Nanobody designs against a TIGR03067 domain-containing protein

The nanobody covered a surface of strands and loops on a TIGR03067 domain-containing protein from Pseudomonadota, where hydrophobic side chains lay among charged ones, many of them acidic. All structures and changes in binding described here were predicted by computation, and none was measured.

Target sequence: MQARIDEELRKFQGTWVQIRCEADGVENPPDEFGDQPLTTFSGNTYVVTLPDGRVVLEGHFTIDPSREPSAVDWTDTCGTDRNRTFPAIYAFNGDQLMFVAADEGRERPKVFRSGRGETLRVHRRISPADAAR

Starting nanobody: QVQLVESGGGLVQAGDSLRLSCAASGRTSGIYRMGWFRQAPGKERERVASIFLNTDVIDYADSVKGRFTISRDNAKRTLYLQMNTLKPEDTAVYYCAAELRNYYTYWGQGTQVTVSS

Co-folded model of the target and the binder:
């Protein structure tokens, strides 16, 4: 189990940009705040940064690749909302990572579509050179 | 679902101050960023100020820097906008907004701020 988890974690590592989202069944809702943050995975931690490098979210995640779909839990580790966990599922497809996360306290999603209280995101891996631009 | 209720708007004269409040309730876990937007008649809605709840990173529109201050009270789940040295061009409906980490944005109903010269 741990060796399988470690192998799967290697697939997450690096920096990713969101290329598609769907929330409450609405595909690509407007980006009202106008930023395009980057997500970086390091080990079992995630950090979200603005293009100017400021950190806006930090957390850790745990995975269970033995589930169908594969499961991930997102937990914030800073701020006043720290220790809140969001159950999710994930899948890799080439250089893309898709996940559907439910709000805290909801059941883990079962399909790669967003229902009420759920969000689908698709991320694409970016190179270190592109992340620095 | 997140419910956002703004208060504190009104009619004031140029140079006056107002403090807007936004009470958040319901599905407040997972809120990633909150902010204030405004929309004047015939104009597009614009971001006035925002704050990331995890790290407290704050941004302001250039037109309000030094005059407006965003803050929050986590115990009351309330966001504030202190508006000082108000100008007629600040006249607008002000909306509280909350963004979940999925970039889905919930909106309040808005509160009118009118600044007469």
């Amino acid at each position: 189990m741990q060796a399988r988890i470690d192998e799967e974690l290697r697939k997450f590592q690096g920096t990713w940009v969101q290329i598609r989202c769907e929330a409450d069944g609405v595909e690509n809702p407007p980006d009202e705040f106008g930023d395009q943050p980057l997500t970086t995975f390091s080990g079992n931690t995630y950090v979200v940064t603005l293009p100017d490098g400021r950190v806006v979210l930090e957390g850790h995640f745990t995975i269970d690749p033995s589930r169908e779909p594969s499961a991930v839990d997102w937990t914030d580790t800073c701020g006043t909302d720290r220790n809140r966990t969001f159950p999710a599922i994930y899948a890799f497809n080439g250089d893309q990572l898709m996940f559907v996360a439910a709000d805290e306290g909801r059941e883990r999603p079962k399909v790669f579509r967003s229902g009420r209280g759920e969000t689908l995101r698709v991320h694409r891996r970016i190179s270190p050179a592109d992340a620095a631009r | 679902q997140v419910q956002l209720v703004e208060s504190g708007g009104g009619l004031v004269q140029a140079g006056d101050s107002l403090r807007l409040s936004c009470a958040a309730s319901g599905r407040t876990s997972g809120i990633y960023r909150m902010g204030w937007f405004r929309q004047a008649p015939g104009k597009e809605r614009e971001r006035v100020a925002s704050i990331f709840l995890n790290t407290d990173v704050i941004d302001y529109a250039d037109s309000v820097k030094g005059r407006f201050t965003i803050s929050r009270d986590n115990a009351k789940r309330t966001l504030y906008l202190q508006m000082n040295t108000l100008k007629p061009e600040d006249t607008a409906v002000y909306y509280c907004a909350a963004e979940l980490r999925n970039y889905y944005t919930y909106w309040g109903q808005g509160t009118q701020v009118t600044v007469s010269s």

Residues are numbered sequentially along each chain, not by an antibody scheme. All replacements were in the binder, and each design was built on and compared with the current lead, initially the starting nanobody.

After N54A/Y103G, predicted binding improved. In CDR2, A54 kept the asparagine's contacts with target L57 and C78 but lost its backbone hydrogen bond to G79. In CDR3, Y103 had rested against target Q18 and P37, whereas glycine only grazed T119. Smaller residues may have let the loops settle more easily, though the contacts did not explain the gain. This design became the current lead.

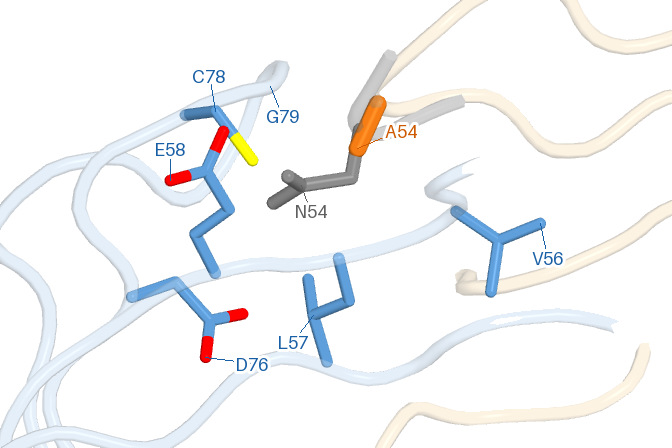
N54A near target V56, L57, C78 and G79, with the old side chain in gray, the new one in orange and target residues in blue. Only one of the repeated predictions is pictured each time, with dashes for its possible hydrogen bonds; a bond that most other predictions lack is treated as absent in the text.

Predicted affinity following T105F turned out lower. Phenylalanine lay against target E32 and F33, which threonine had only brushed, but binder A97 lost contact with F33. The added ring may have crowded a site that was already occupied.

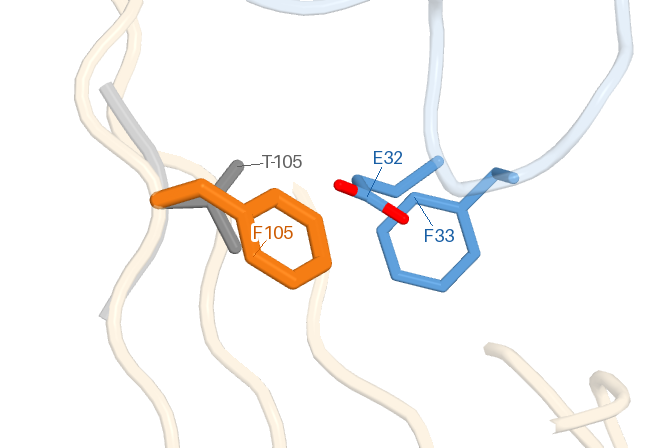
T105F beside target E32 and F33, with the old binder laid onto the new pose.

For R33M/R101S, the computed verdict was a large loss. Binder R33 had contacted target F33, while R101 had formed a salt bridge with target D76, hydrogen-bonded to Y46 and lain against L57 and F86. The new complex could not be placed reliably, so no new contacts could be read. Removing two arginines from an acidic surface was a plausible cause.

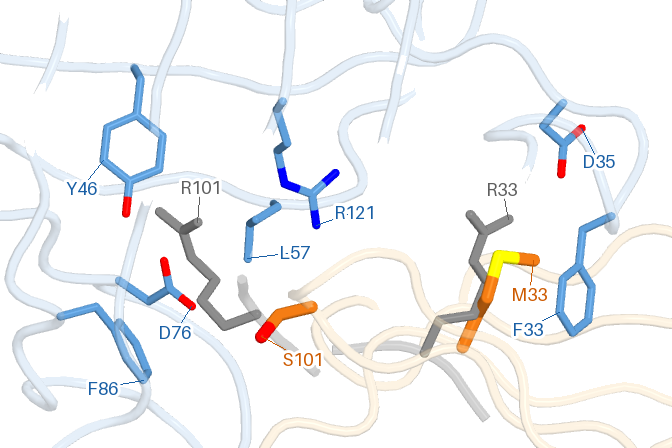
R101S and R33M with target F33, D35, Y46, L57, D76 and F86.

As far as predicted binding went, G30S/S50R was beneficial. R50 kept the serine's contact with target F33 and added a salt bridge to D35, despite lying near the target's positive R54. S30 gave up the glycine's backbone hydrogen bond to target D81. Elsewhere, binder R33 paired with target D31 and binder F52 reached target D35. The new charge pairing probably helped, although neither replacement was tested alone. Both were carried into the current lead.

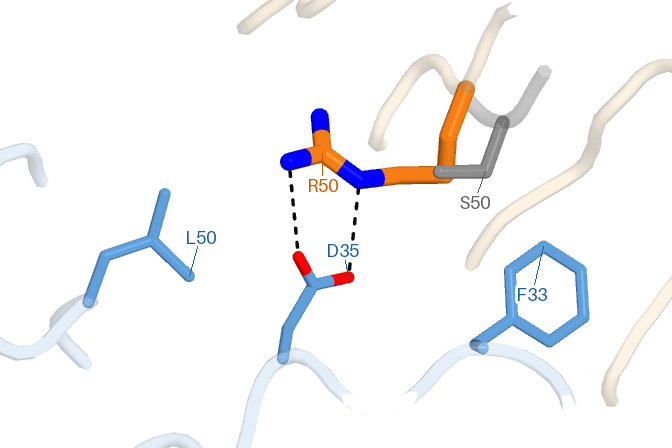
S50R beside target F33, D35 and L50.

Modelled binding weakened after V57M. Valine had sat against target R54 and V56, and methionine exchanged V56 for L50. Binder R33 and R47 also lost their salt bridges to target D35, suggesting that the longer side chain shifted the neighboring interface.

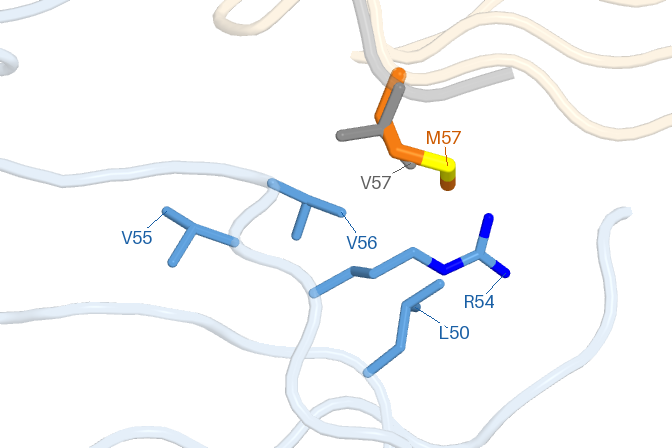
V57M among target L50, R54, V55 and V56.

Affinity following S30N/A54R was predicted to be lower. Arginine at binder position 54 added a salt bridge to target D76, a contact with L57 and a backbone hydrogen bond to G79, while N30, like serine, made only glancing contacts. However, binder R33 and R47 again lost their bridges to target D35. The local gains may have come at the expense of the fit elsewhere.

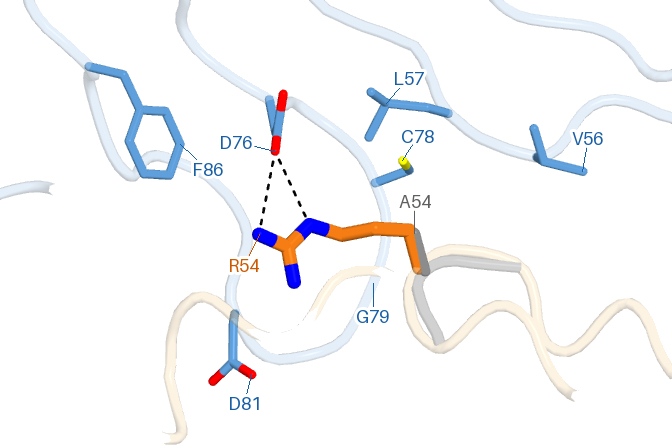
A54R near target L57, D76, C78 and G79.

The computed verdict on F52M/E99T was neutral. M52 kept the phenylalanine's contacts with target D35 and V56 but not L50, and T99 was more loosely associated with target F33 than glutamate had been. These contacts may have been dispensable, or the two effects may have offset each other. The current lead was unchanged.

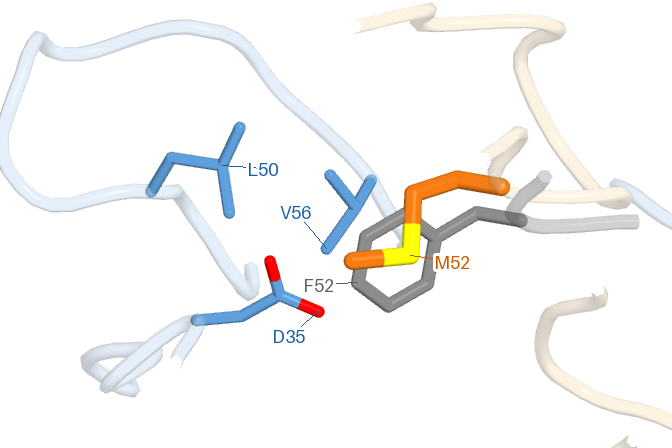
F52M beside target D35, L50 and V56.

For predicted binding, R27N was beneficial. In CDR1, arginine had formed a salt bridge with target D103 but also lay near the positive R106. Asparagine hydrogen-bonded to D103 instead, plausibly keeping a polar link without the repulsion. Binder S30 also settled against target F86, and binder N102 gained a hydrogen bond to the backbone of target G117. This design became the current lead.

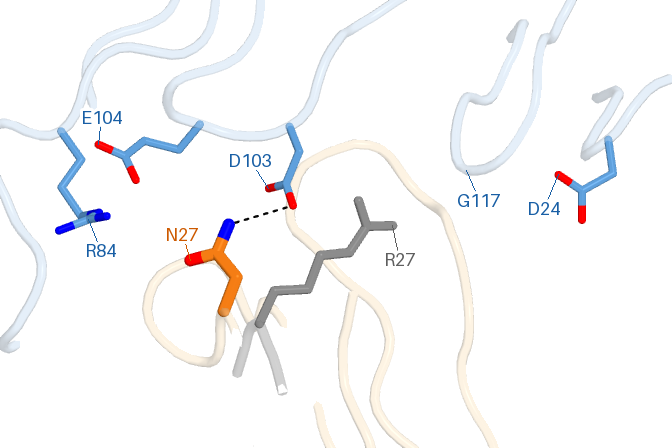
R27N near target R84, D103, E104 and G117.

Predicted binding fell sharply after A54S/D59S. Alanine had rested on target C78, whereas serine only skimmed that patch. At binder position 59, the salt bridge to target R54 became a hydrogen bond. Binder Y32 also came away from target V56 and L57, so weaker charge pairing and lost hydrophobic contact could both have contributed.

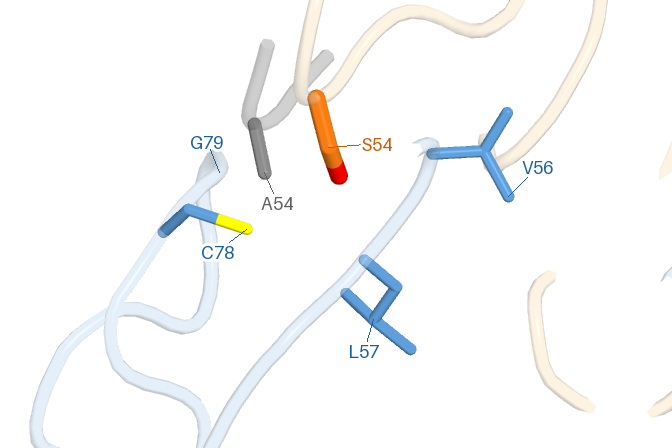
A54S near target V56, L57, C78 and G79.

Following G103L, computed affinity was lower. Leucine reached target C21 and pressed against T119 and R121, which glycine had hardly met. Yet binder S30 left target F86, binder Y32 left target V56, and binder R33 switched its salt bridge from target D35 to D31. Bulk here may have displaced the rest of the binder, consistent with the earlier gain when tyrosine was removed.

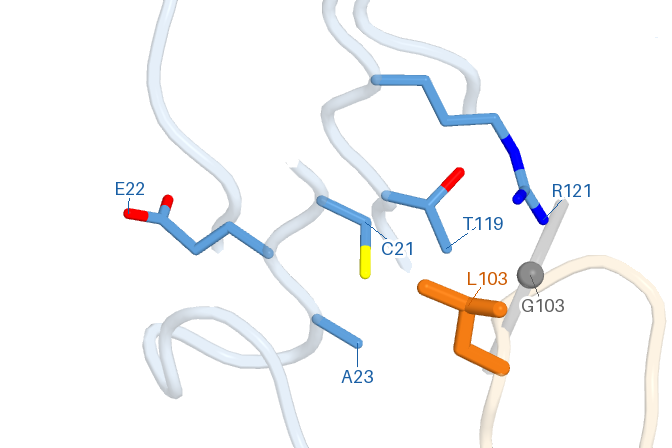
G103L near target C21, T119 and R121.

For S29N/T105D, the predicted verdict was a large loss. Binder S29 had hydrogen-bonded to target R84, and asparagine did not keep that bond. D105, like threonine, only brushed target F33, but it brought a negative charge toward an acidic loop. Either change could have hurt, and the bridge from binder R33 to target D35 was also lost.

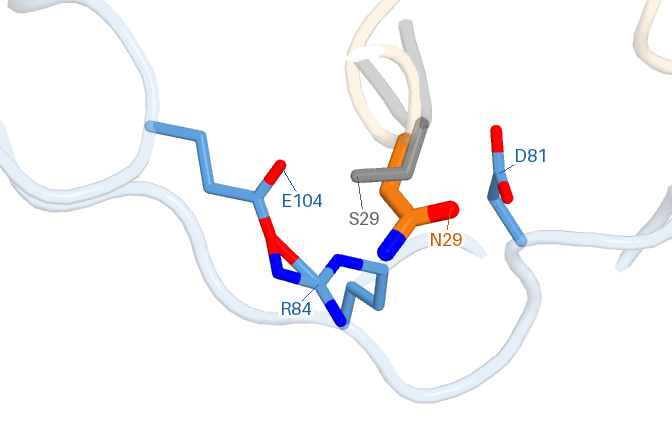
S29N near target D81, R84 and E104.

In terms of modelled binding, M34I/D59Q was strongly detrimental. Q59 hydrogen-bonded to target D35 and touched L50, but gave up the aspartate's salt bridge to R54. Binder position 34 had scarcely contacted the target before and had no consistent contact afterward. The missing bridge was one likely cause, though isoleucine might also have disturbed the nanobody's core.

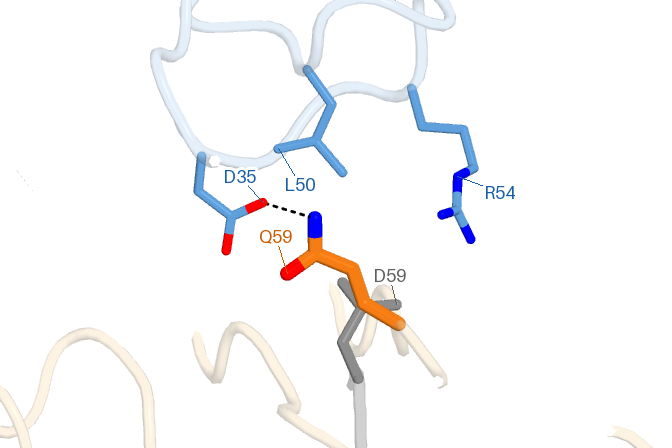
D59Q among target D35, L50 and R54.

After R50N/G103D, predicted binding was much weaker. N50 still met target F33 but lost the arginine's salt bridge to D35. Aspartate at binder position 103 lay near target D24, where glycine had carried no charge. The pair thus removed an attraction and probably added a repulsion.

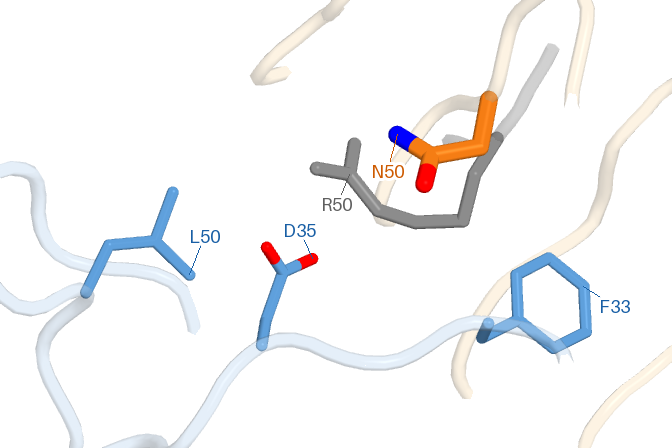
R50N beside target F33, D35 and L50.

Computed affinity following I58W turned out lower. Isoleucine had been at the edge of contact with target R54, and tryptophan bonded to it only through the binder's backbone. The ring found no partner, while binder R33 and R47 lost their bridges to target D35, suggesting an indirect disturbance.

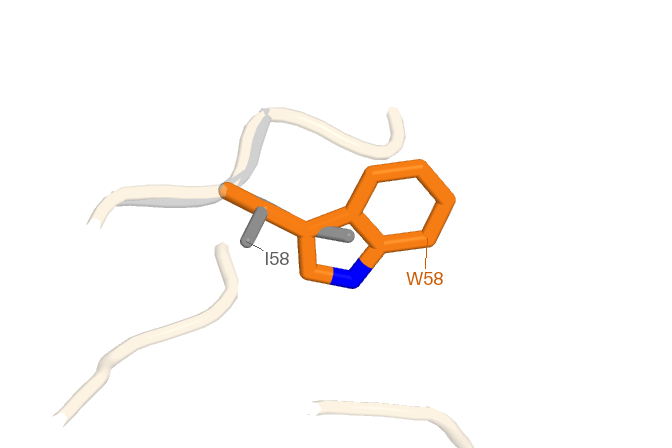
I58W, with no target residue close enough to be drawn.

The modelled verdict on D59R/R101G was a large loss. R59 formed a salt bridge with target D35 but faced target R54 with a like charge. G101 offered only a backbone hydrogen bond to target R121, abandoning the arginine's contacts with Y46, L57, D76 and F86. Both positions had featured in earlier large losses, which suggested that their original charges mattered.

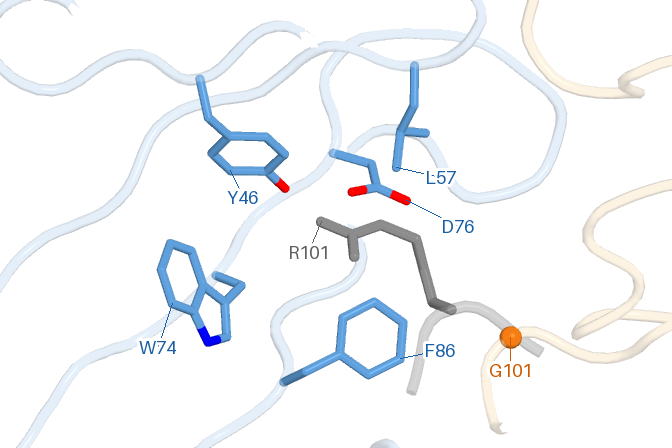
R101G near target Y46, L57, D76 and F86.

As far as predicted binding went, S29W/G35P was strongly detrimental. W29 lay against target R84 without the serine's hydrogen bond. Binder P35 came closer to target F33 than glycine had, but binder R50 lost contact with F33 and binder R47 lost its bridge to target D35. Proline may also have distorted the strand that carried it.

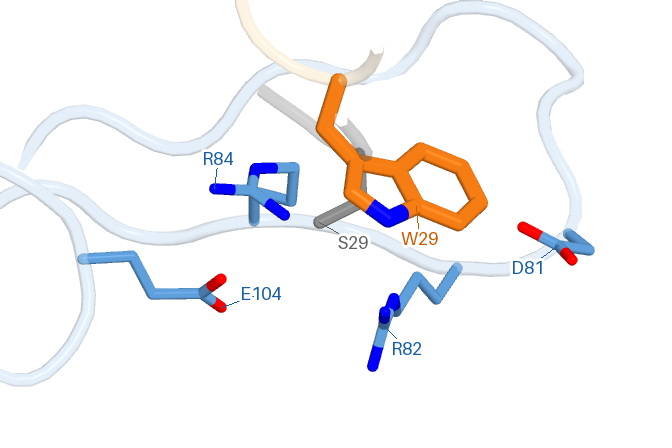
S29W near target D81, R82, R84 and E104.

The best design overall carried R27N/G30S/S50R/N54A/Y103G. It was predicted to bind far better than the starting nanobody, with a confidently modelled interface.

Final nanobody: QVQLVESGGGLVQAGDSLRLSCAASGNTSSIYRMGWFRQAPGKERERVARIFLATDVIDYADSVKGRFTISRDNAKRTLYLQMNTLKPEDTAVYYCAAELRNGYTYWGQGTQVTVSS

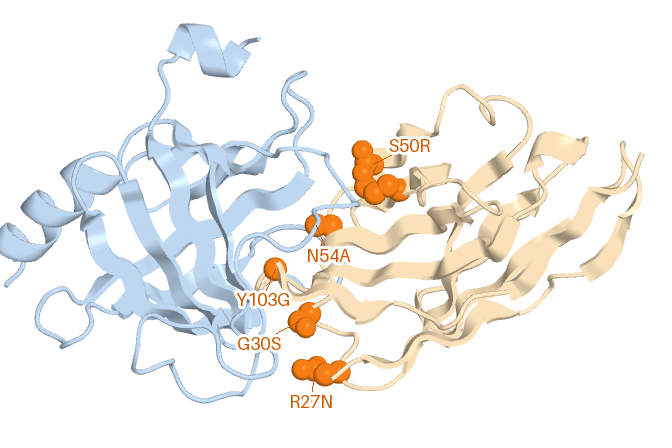
The whole final complex, with the target in pale blue, the binder in pale orange and side chains that differ from the start as orange spheres.

The predictions favored a binder that surrounded target F33 and met the nearby acids with arginines: binder R33, R47 and R50 for target D35, and binder R45 for target E32. They also favored binder R101 against target D76, Y46, L57 and F86, and an aspartate at binder position 59 opposite target R54, although neither position was changed alone. Binder Y32 and V57 supplied hydrophobic contact around target V56. In CDR1, the preference was for small polar side chains, with binder S29 bonding to target R84 and binder N27 and S30 to target D103.

Alanine at binder position 54 and glycine at 103 fared best among the residues tried there. The predictions argued against extra bulk at binder positions 57, 58, 103 and 105 and, less directly, against new acids facing the target's acidic loops. New local contacts were generally a poor trade when they cost the salt bridges to target D35.